Editing a nanobody against the molybdopterin synthase sulfur carrier subunit

The target is the molybdopterin synthase sulfur carrier subunit from Pseudomonadota: MATIHYFASVREKLGLSSEQLELPSKVDTVSALVDMLIEQHDKQDGNWEGVLKTSSVLVAVNQSIAKFSSPIKDTDDIAFFPPVTGG

The starting nanobody, numbered sequentially along its chain, is: EVQLVESGGGLVQAGESLRLSCAASGSGLNPIMMGWYRQPPGKQREGVAAIYSDGSTDYAESVKGRFAISKANAKNTVYLQMNSLRPEDTAVYYCKVLAKYEYYWGQGTQVTVSS

Modelled complex:
Amino acid sequence: MATIHYFASVREKLGLSSEQLELPSKVDTVSALVDMLIEQHDKQDGNWEGVLKTSSVLVAVNQSIAKFSSPIKDTDDIAFFPPVTGG
Amino acid sequence: EVQLVESGGGLVQAGESLRLSCAASGSGLNPIMMGWYRQPPGKQREGVAAIYSDGSTDYAESVKGRFAISKANAKNTVYLQMNSLRPEDTAVYYCKVLAKYEYYWGQGTQVTVSS
Repeated sequence: MATIHYFASVREKLGLSSEQLELPSKVDTVSALVDMLIEQHDKQDGNWEGVLKTSSVLVAVNQSIAKFSSPIKDTDDIAFFPPVTGG
Repeated sequence: EVQLVESGGGLVQAGESLRLSCAASGSGLNPIMMGWYRQPPGKQREGVAAIYSDGSTDYAESVKGRFAISKANAKNTVYLQMNSLRPEDTAVYYCKVLAKYEYYWGQGTQVTVSS
């Protein structure tokens, strides 16, 4: 299972500090994970899409800064957090 | 446990320079981010600069071209070189580190810039 961490204003806006998910084989990038998270959490209000896609959110994979195009595995730790100066 | 030791603050005149240091200690540190925040008198804490694990950097618009962040990876130490200081740069400066999926804060160092 992958572990997803949400920090600072991301945690505050989403109301969740962490979760564990089994990732389907097609969810193999951070971008695909973001789409899955939005689908699972946003039923009607678009809050997750607004936070994860339309704000300046940074991502780390296994404690290394990454890109939304970066590959991920079902055993990875993924963190979303705001930039120090752009949030 | 992670400990942050800040140094380099002080009293200087406008136009002068200071260099802040923050040494992060602890076993197995691989910081995702090391950075600096500041709290001016009577104001809320604001982000100043950050350096990320890939070497990329961020700066607040108000300090671009005057401040430079850098790190010494072997020492887990982050530096903030502050040039062309202004009275509005007066603040308590805090080191902040994101490591082991937690944020750690220093206790702060005072920087005072007199005109």

All structures and outcomes here are computed predictions for the binding interface, not measurements.

Introducing Y101→T + Y103→W into the binder lowers its predicted affinity. In the parent, the best design so far, these CDR3 tyrosines share the target's F7, with Y101 also lying against H5, Q63 and D77, and Y103 against A8. The candidate cannot be placed reliably on the target. Threonine may cover too little surface, or tryptophan may need too much room, but the two effects cannot be separated. The starting design remains the parent.

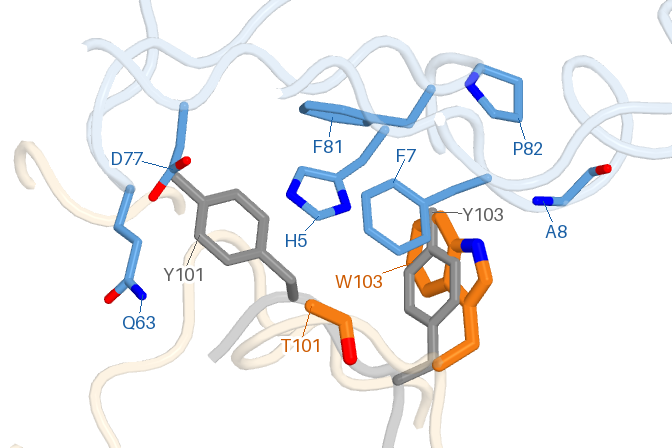
Y101→T + Y103→W near target H5, F7, A8, Q63 and D77, with old side chains in gray, new ones in orange and target residues in blue. In every panel, a dashed line is a polar contact in that particular model; the discussion ignores those that don't recur across predictions.

The Y52→R + Y101→E candidate is predicted to bind far less tightly than the parent. The binder's Y52, in CDR2, rests on target L58 and I65, so both edits put a charge where a ring meets nonpolar side chains. No dependable pose emerges, though the cost of burying those charges is a plausible reason for the loss.

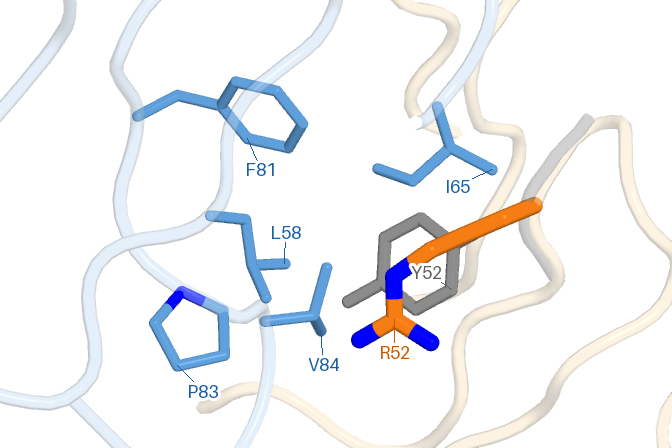
Y52→R laid onto the parent's pose, with target L58, I65, F81, P83 and V84.

The M33→L + Y52→F candidate loses affinity in the model. M33 in CDR1 normally touches target V84, and leucine replaces its flexible chain with a branched one. Phenylalanine keeps the ring that meets target L58 and I65 but drops the hydroxyl. Conservative as both edits look, the binding mode becomes uncertain, and the parent's contacts do not tell us which is responsible.

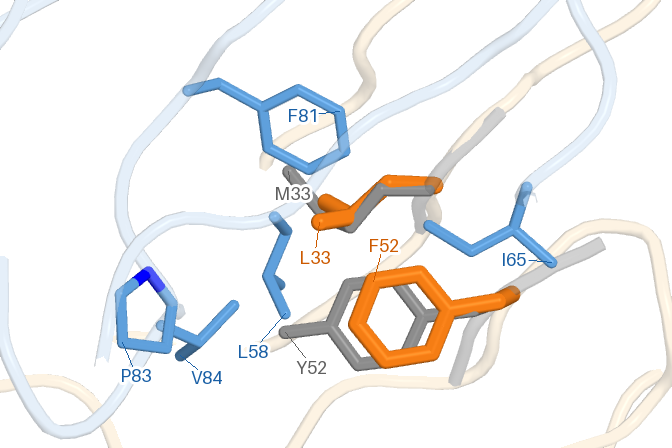
M33→L + Y52→F beside target L58, I65 and V84.

With Y52→I, the binder is expected to grip the target far worse. This edit stands alone, so the loss belongs to position 52. Isoleucine ought to be a natural partner for target L58 and I65, yet the complex has no convincing arrangement. Being hydrophobic is apparently not enough here, and the reach and flat face of tyrosine probably matter.

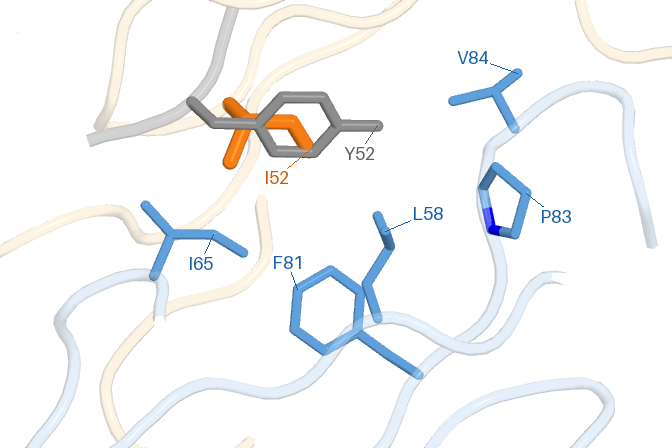
Y52→I with target L58, I65, F81, P83 and V84.

The I32→F + Y52→P pair badly hurts predicted binding. In the parent, I32 of CDR1 sits against target A60, Q63 and F81, where a phenyl ring may be too large. Proline removes the ring at binder position 52 and also constrains the backbone leading into the CDR2 turn. Either could do the damage, and there is no trustworthy pose to decide between them.

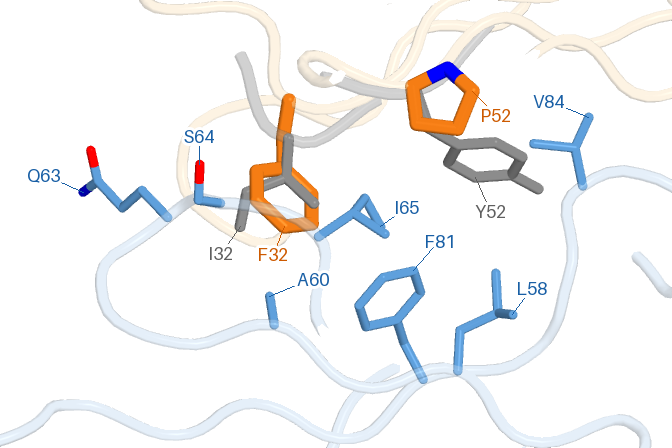
I32→F + Y52→P among target L58, A60, Q63, I65 and F81.

Compared with the parent, G28→S is computed to bind about equally well. Neither glycine nor serine at this CDR1 position makes a lasting contact with the target, which is presumably why a small polar side chain makes so little difference. The edit is not carried forward.

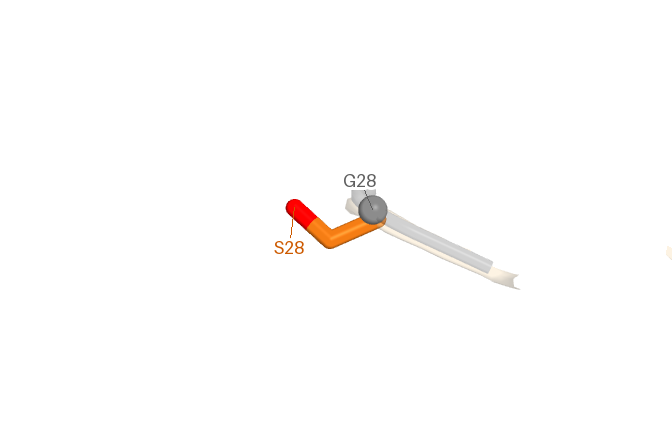
G28→S, with no target residue near enough to be drawn.

Introducing Y103→R lowers the binder's modelled affinity. The tyrosine lies against target F7 and A8, and with arginine in its place the binder's position is poorly defined. A flexible, charged side chain is likely a poor substitute for a ring on this small nonpolar patch. The target's nearby R11 might add repulsion, although that is conjecture.

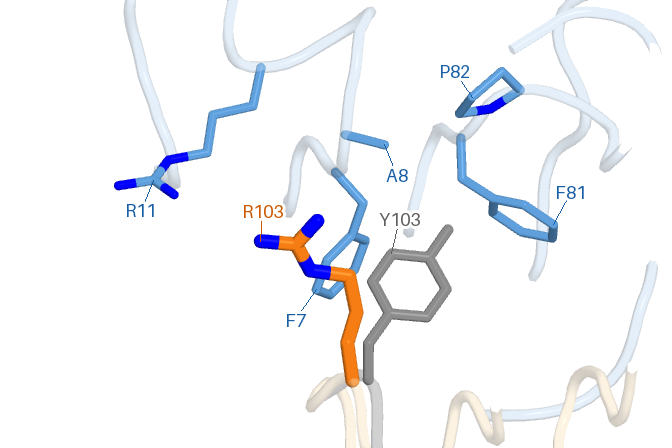
Y103→R near target F7, A8, R11, F81 and P82.

The I32→W + S53→L candidate is predicted to bind much less tightly than the parent. Tryptophan asks for far more room than the binder's I32 occupies against target A60, Q63 and F81. In CDR2, S53 hydrogen-bonds to the backbone of target I65, which a leucine side chain cannot do. The model settles on no clear pose, so crowding and a lost polar contact remain inferences.

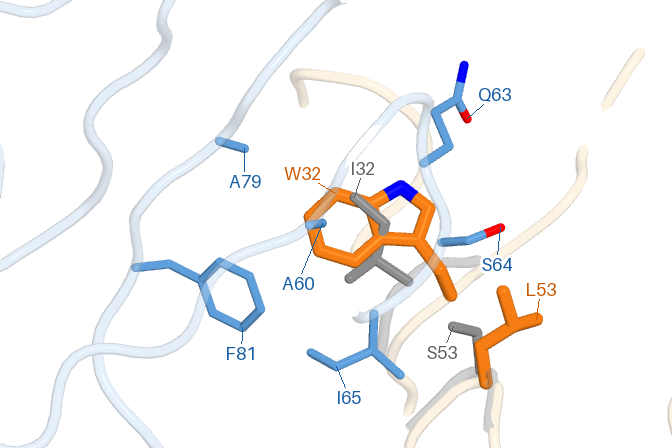
I32→W + S53→L superimposed on the parent's pose, with target A60, Q63, S64, I65 and F81.

The N30→D + Y101→S candidate loses predicted affinity. N30 in CDR1 only grazes target Q63, whereas the binder's Y101 spreads across H5, F7, Q63 and D77. Shrinking that side chain to serine seems the likelier cause, but the candidate's placement is unreliable and the new charge at position 30 could contribute. The parent is still the starting design.

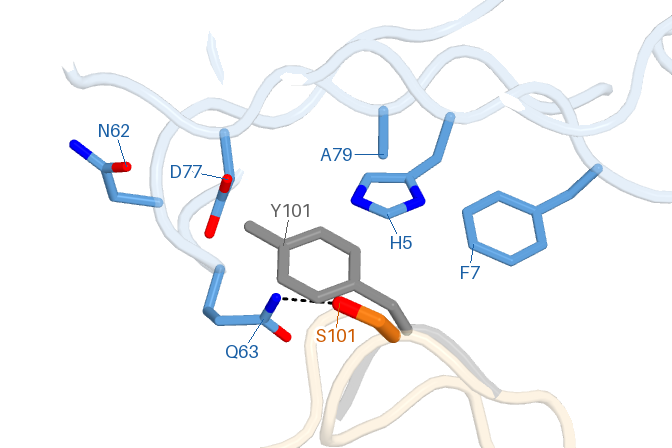
Y101→S beside target H5, F7, Q63 and D77.

With S53→N + D58→E, the binder is predicted to grip the target far better. Both edits are in CDR2. N53 keeps the hydrogen bond that serine makes to the backbone of target I65, adds one to the backbone of Q63 and leans against S64. The binder's D58 only skims target P83, V84 and T85. Glutamate, one methylene longer, settles against P83 and V84, hydrogen-bonds to the backbone of V84 and T85, and bonds to the T85 side chain as well. At both positions, a little more reach seems to bring a polar group within range of exposed loop backbone. Neither edit can claim the gain alone, and both pass into the new parent.

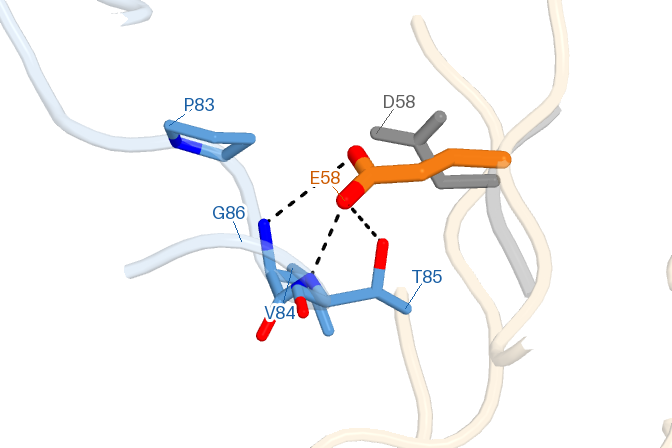
D58→E alongside target P83, V84, T85 and G86.

The M33→V + A50→Y pair severely hurts binding in the model. Binder M33 and A50, the latter in CDR2, join framework Y37 in cradling target V84. Valine shortens one wall of that cradle, while tyrosine may fill the space V84 needs. That would account for the lack of a well-defined complex, although neither edit is tested separately.

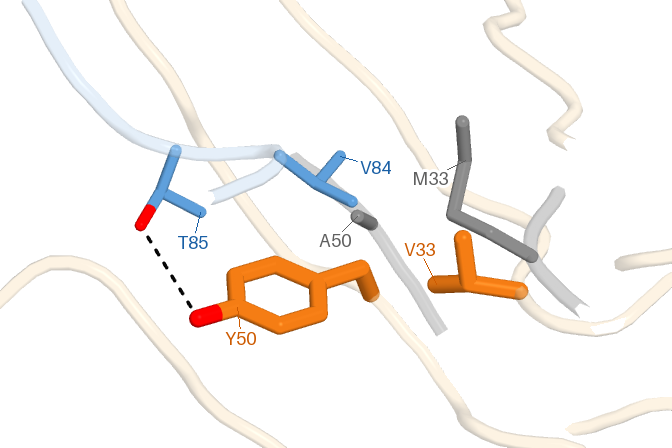
M33→V + A50→Y next to target V84 and T85.

Set against the parent, Y52→P + Y103→K is computed to bind far worse. It takes one ring away from target L58 and I65 and another from F7 and A8, and no credible pose remains. Each tyrosine has already proved sensitive to a single edit, and the added CDR2 hydrogen bonds apparently cannot make up for replacing both.

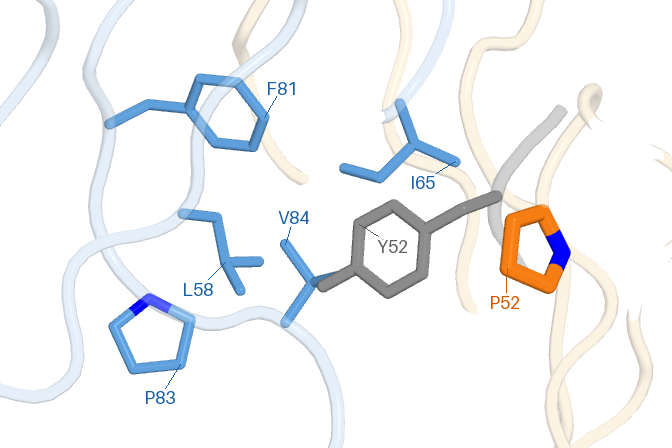
Y52→P facing target L58, I65, F81, P83 and V84.

Introducing N30→F + E58→D lowers the expected affinity. The binder's F30 merely brushes target Q63 and S64, much as asparagine brushes Q63. D58 still touches target V84 and bonds to its backbone, but gives up the packing with P83 and the hydrogen bonds to T85. Elsewhere, binder Y52 picks up target F81 while M33 loses V84. The result supports the idea that glutamate's length matters, since the charge is unchanged, though F30 may share the blame.

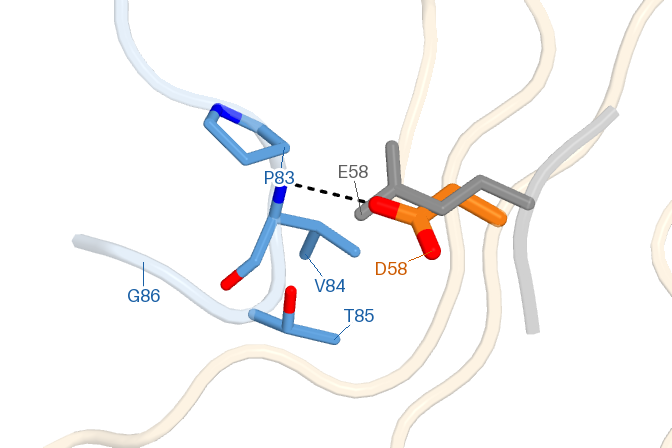
E58→D alongside target P83, V84, T85 and G86.

The Y101→L candidate is predicted to bind more tightly than the parent. In that parent, the tyrosine touches target H5, F7, Q63, D77 and A79, and leucine keeps only H5 and F7. A smaller footprint does not itself explain a gain. Perhaps the useful part is nonpolar cover over H5 and F7, which leucine supplies without pressing a large ring against polar Q63 and D77. That would also fit the earlier losses with threonine, serine and glutamate, although each came with a second edit. L101 is carried forward.

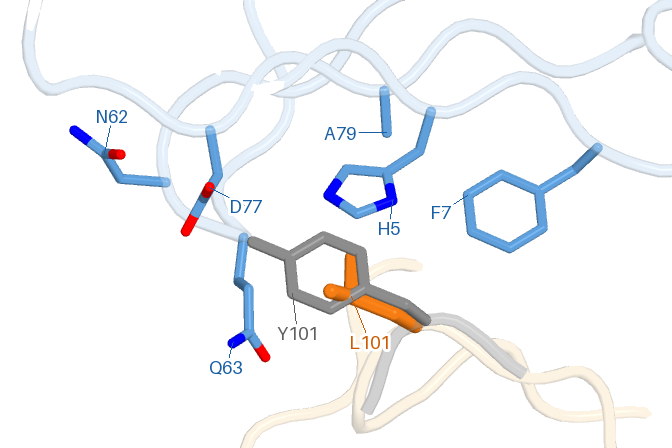
Y101→L with target H5, F7, Q63, D77 and A79.

The Y59→M + E102→Q candidate gains affinity in the model. Binder position 59 in CDR2 makes only glancing contact with target T85 before and after, and the same holds for position 102 in CDR3 with target F7. The contacts therefore do not explain the gain. Removing a negative charge or subtly changing how the loops sit might help, but neither edit is isolated. Both join the parent.

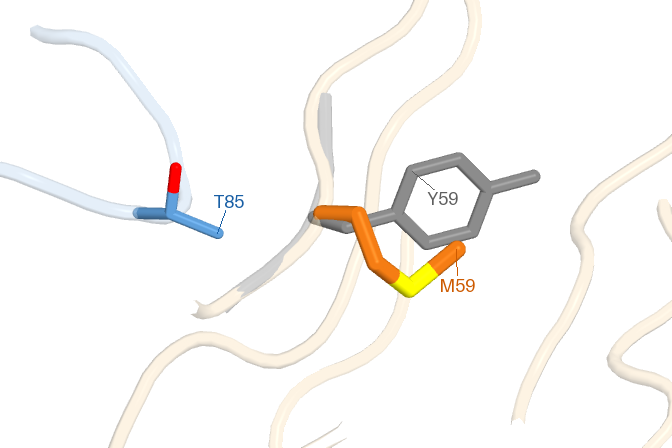
Y59→M near target T85.

With L98→M + Y103→N, the binder's predicted grip is worse. In CDR3, M98 retains leucine's contact with target F81 and also reaches F7. N103, however, hardly meets F7 and loses A8, both of which the tyrosine covers. Given the earlier result for Y103→R alone, the missing ring is the more likely cause, and whatever methionine adds does not compensate.

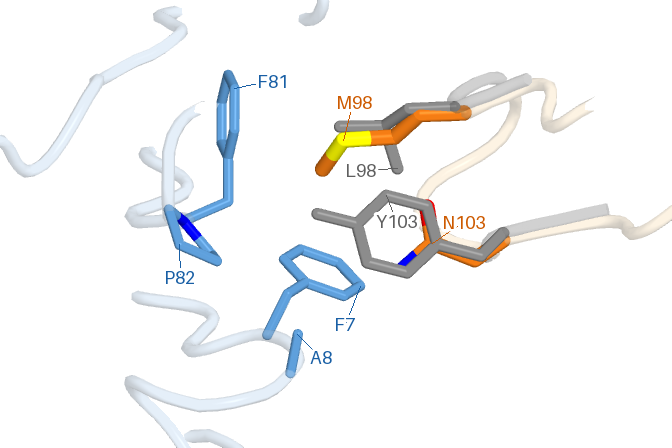
L98→M + Y103→N beside target F7, A8, F81 and P82.

Against the parent, the computed binding of E58→W + L101→D is far worse. Tryptophan removes the binder carboxylate that engages target V84 and T85 and puts a bulky ring in its place. Aspartate brings a charge to the spot where leucine covers target H5 and F7. The candidate cannot be positioned with any confidence, and both edits plausibly contribute, so neither is kept.

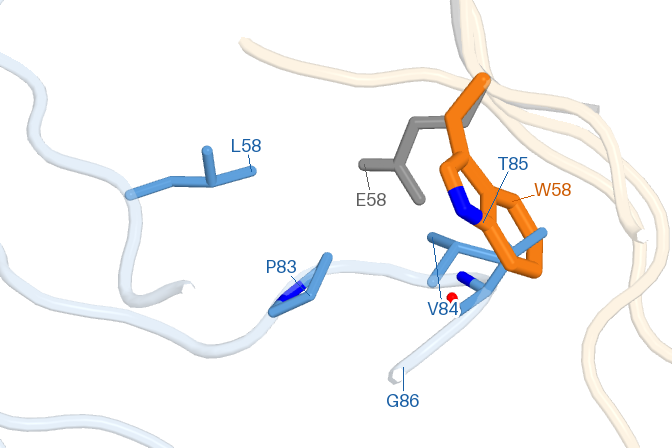
E58→W overlaid on the parent's pose, with target L58, P83, V84, T85 and G86.

The best design overall carries S53→N + D58→E + Y59→M + Y101→L + E102→Q. It is predicted to bind far better than the starting nanobody, and its interface is modelled with confidence.

Its sequence is: EVQLVESGGGLVQAGESLRLSCAASGSGLNPIMMGWYRQPPGKQREGVAAIYNDGSTEMAESVKGRFAISKANAKNTVYLQMNSLRPEDTAVYYCKVLAKLQYYWGQGTQVTVSS

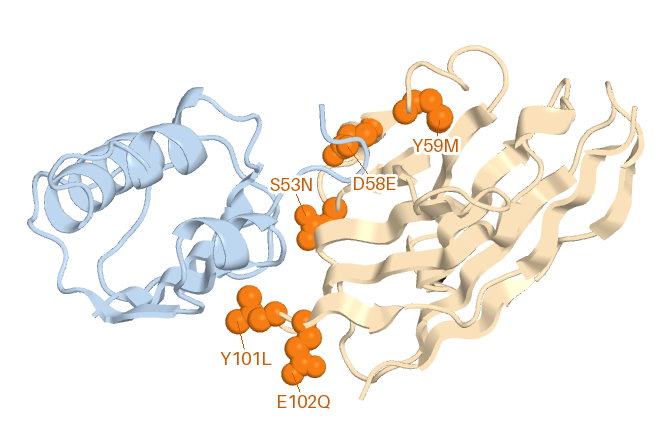
The whole final complex, with the target in pale blue, the binder in pale orange and the side chains that differ from the start as orange spheres.

Taken together, the predictions favor a binder that covers the nonpolar parts of the target's strands and hydrogen-bonds to the loops beside them. For the packing, they favor tyrosine at binder position 52 against target L58 and I65, tyrosine at 103 against F7 and A8, and a medium-sized hydrophobic residue, leucine, at 101 against H5 and F7. The best design also keeps binder I32 and L98 on target F81, and M33, Y37 and the small A50 around target V84. For the hydrogen bonds, they favor polar side chains long enough to reach the target's backbone, with asparagine at binder position 53 meeting Q63 and I65, and glutamate at 58 meeting V84 and T85. Binder M59 and Q102 are favored as a pair, for no evident structural reason.

The predictions argue most directly against giving up the binder's ring at 52 for isoleucine, or the one at 103 for arginine. With less certainty, because the edits come in pairs, they also argue against large aromatics at 32, 50 and 58, branched replacements for M33, proline or a charge at 52, leucine at 53, a shorter acid at 58, and small polar or acidic residues at 101.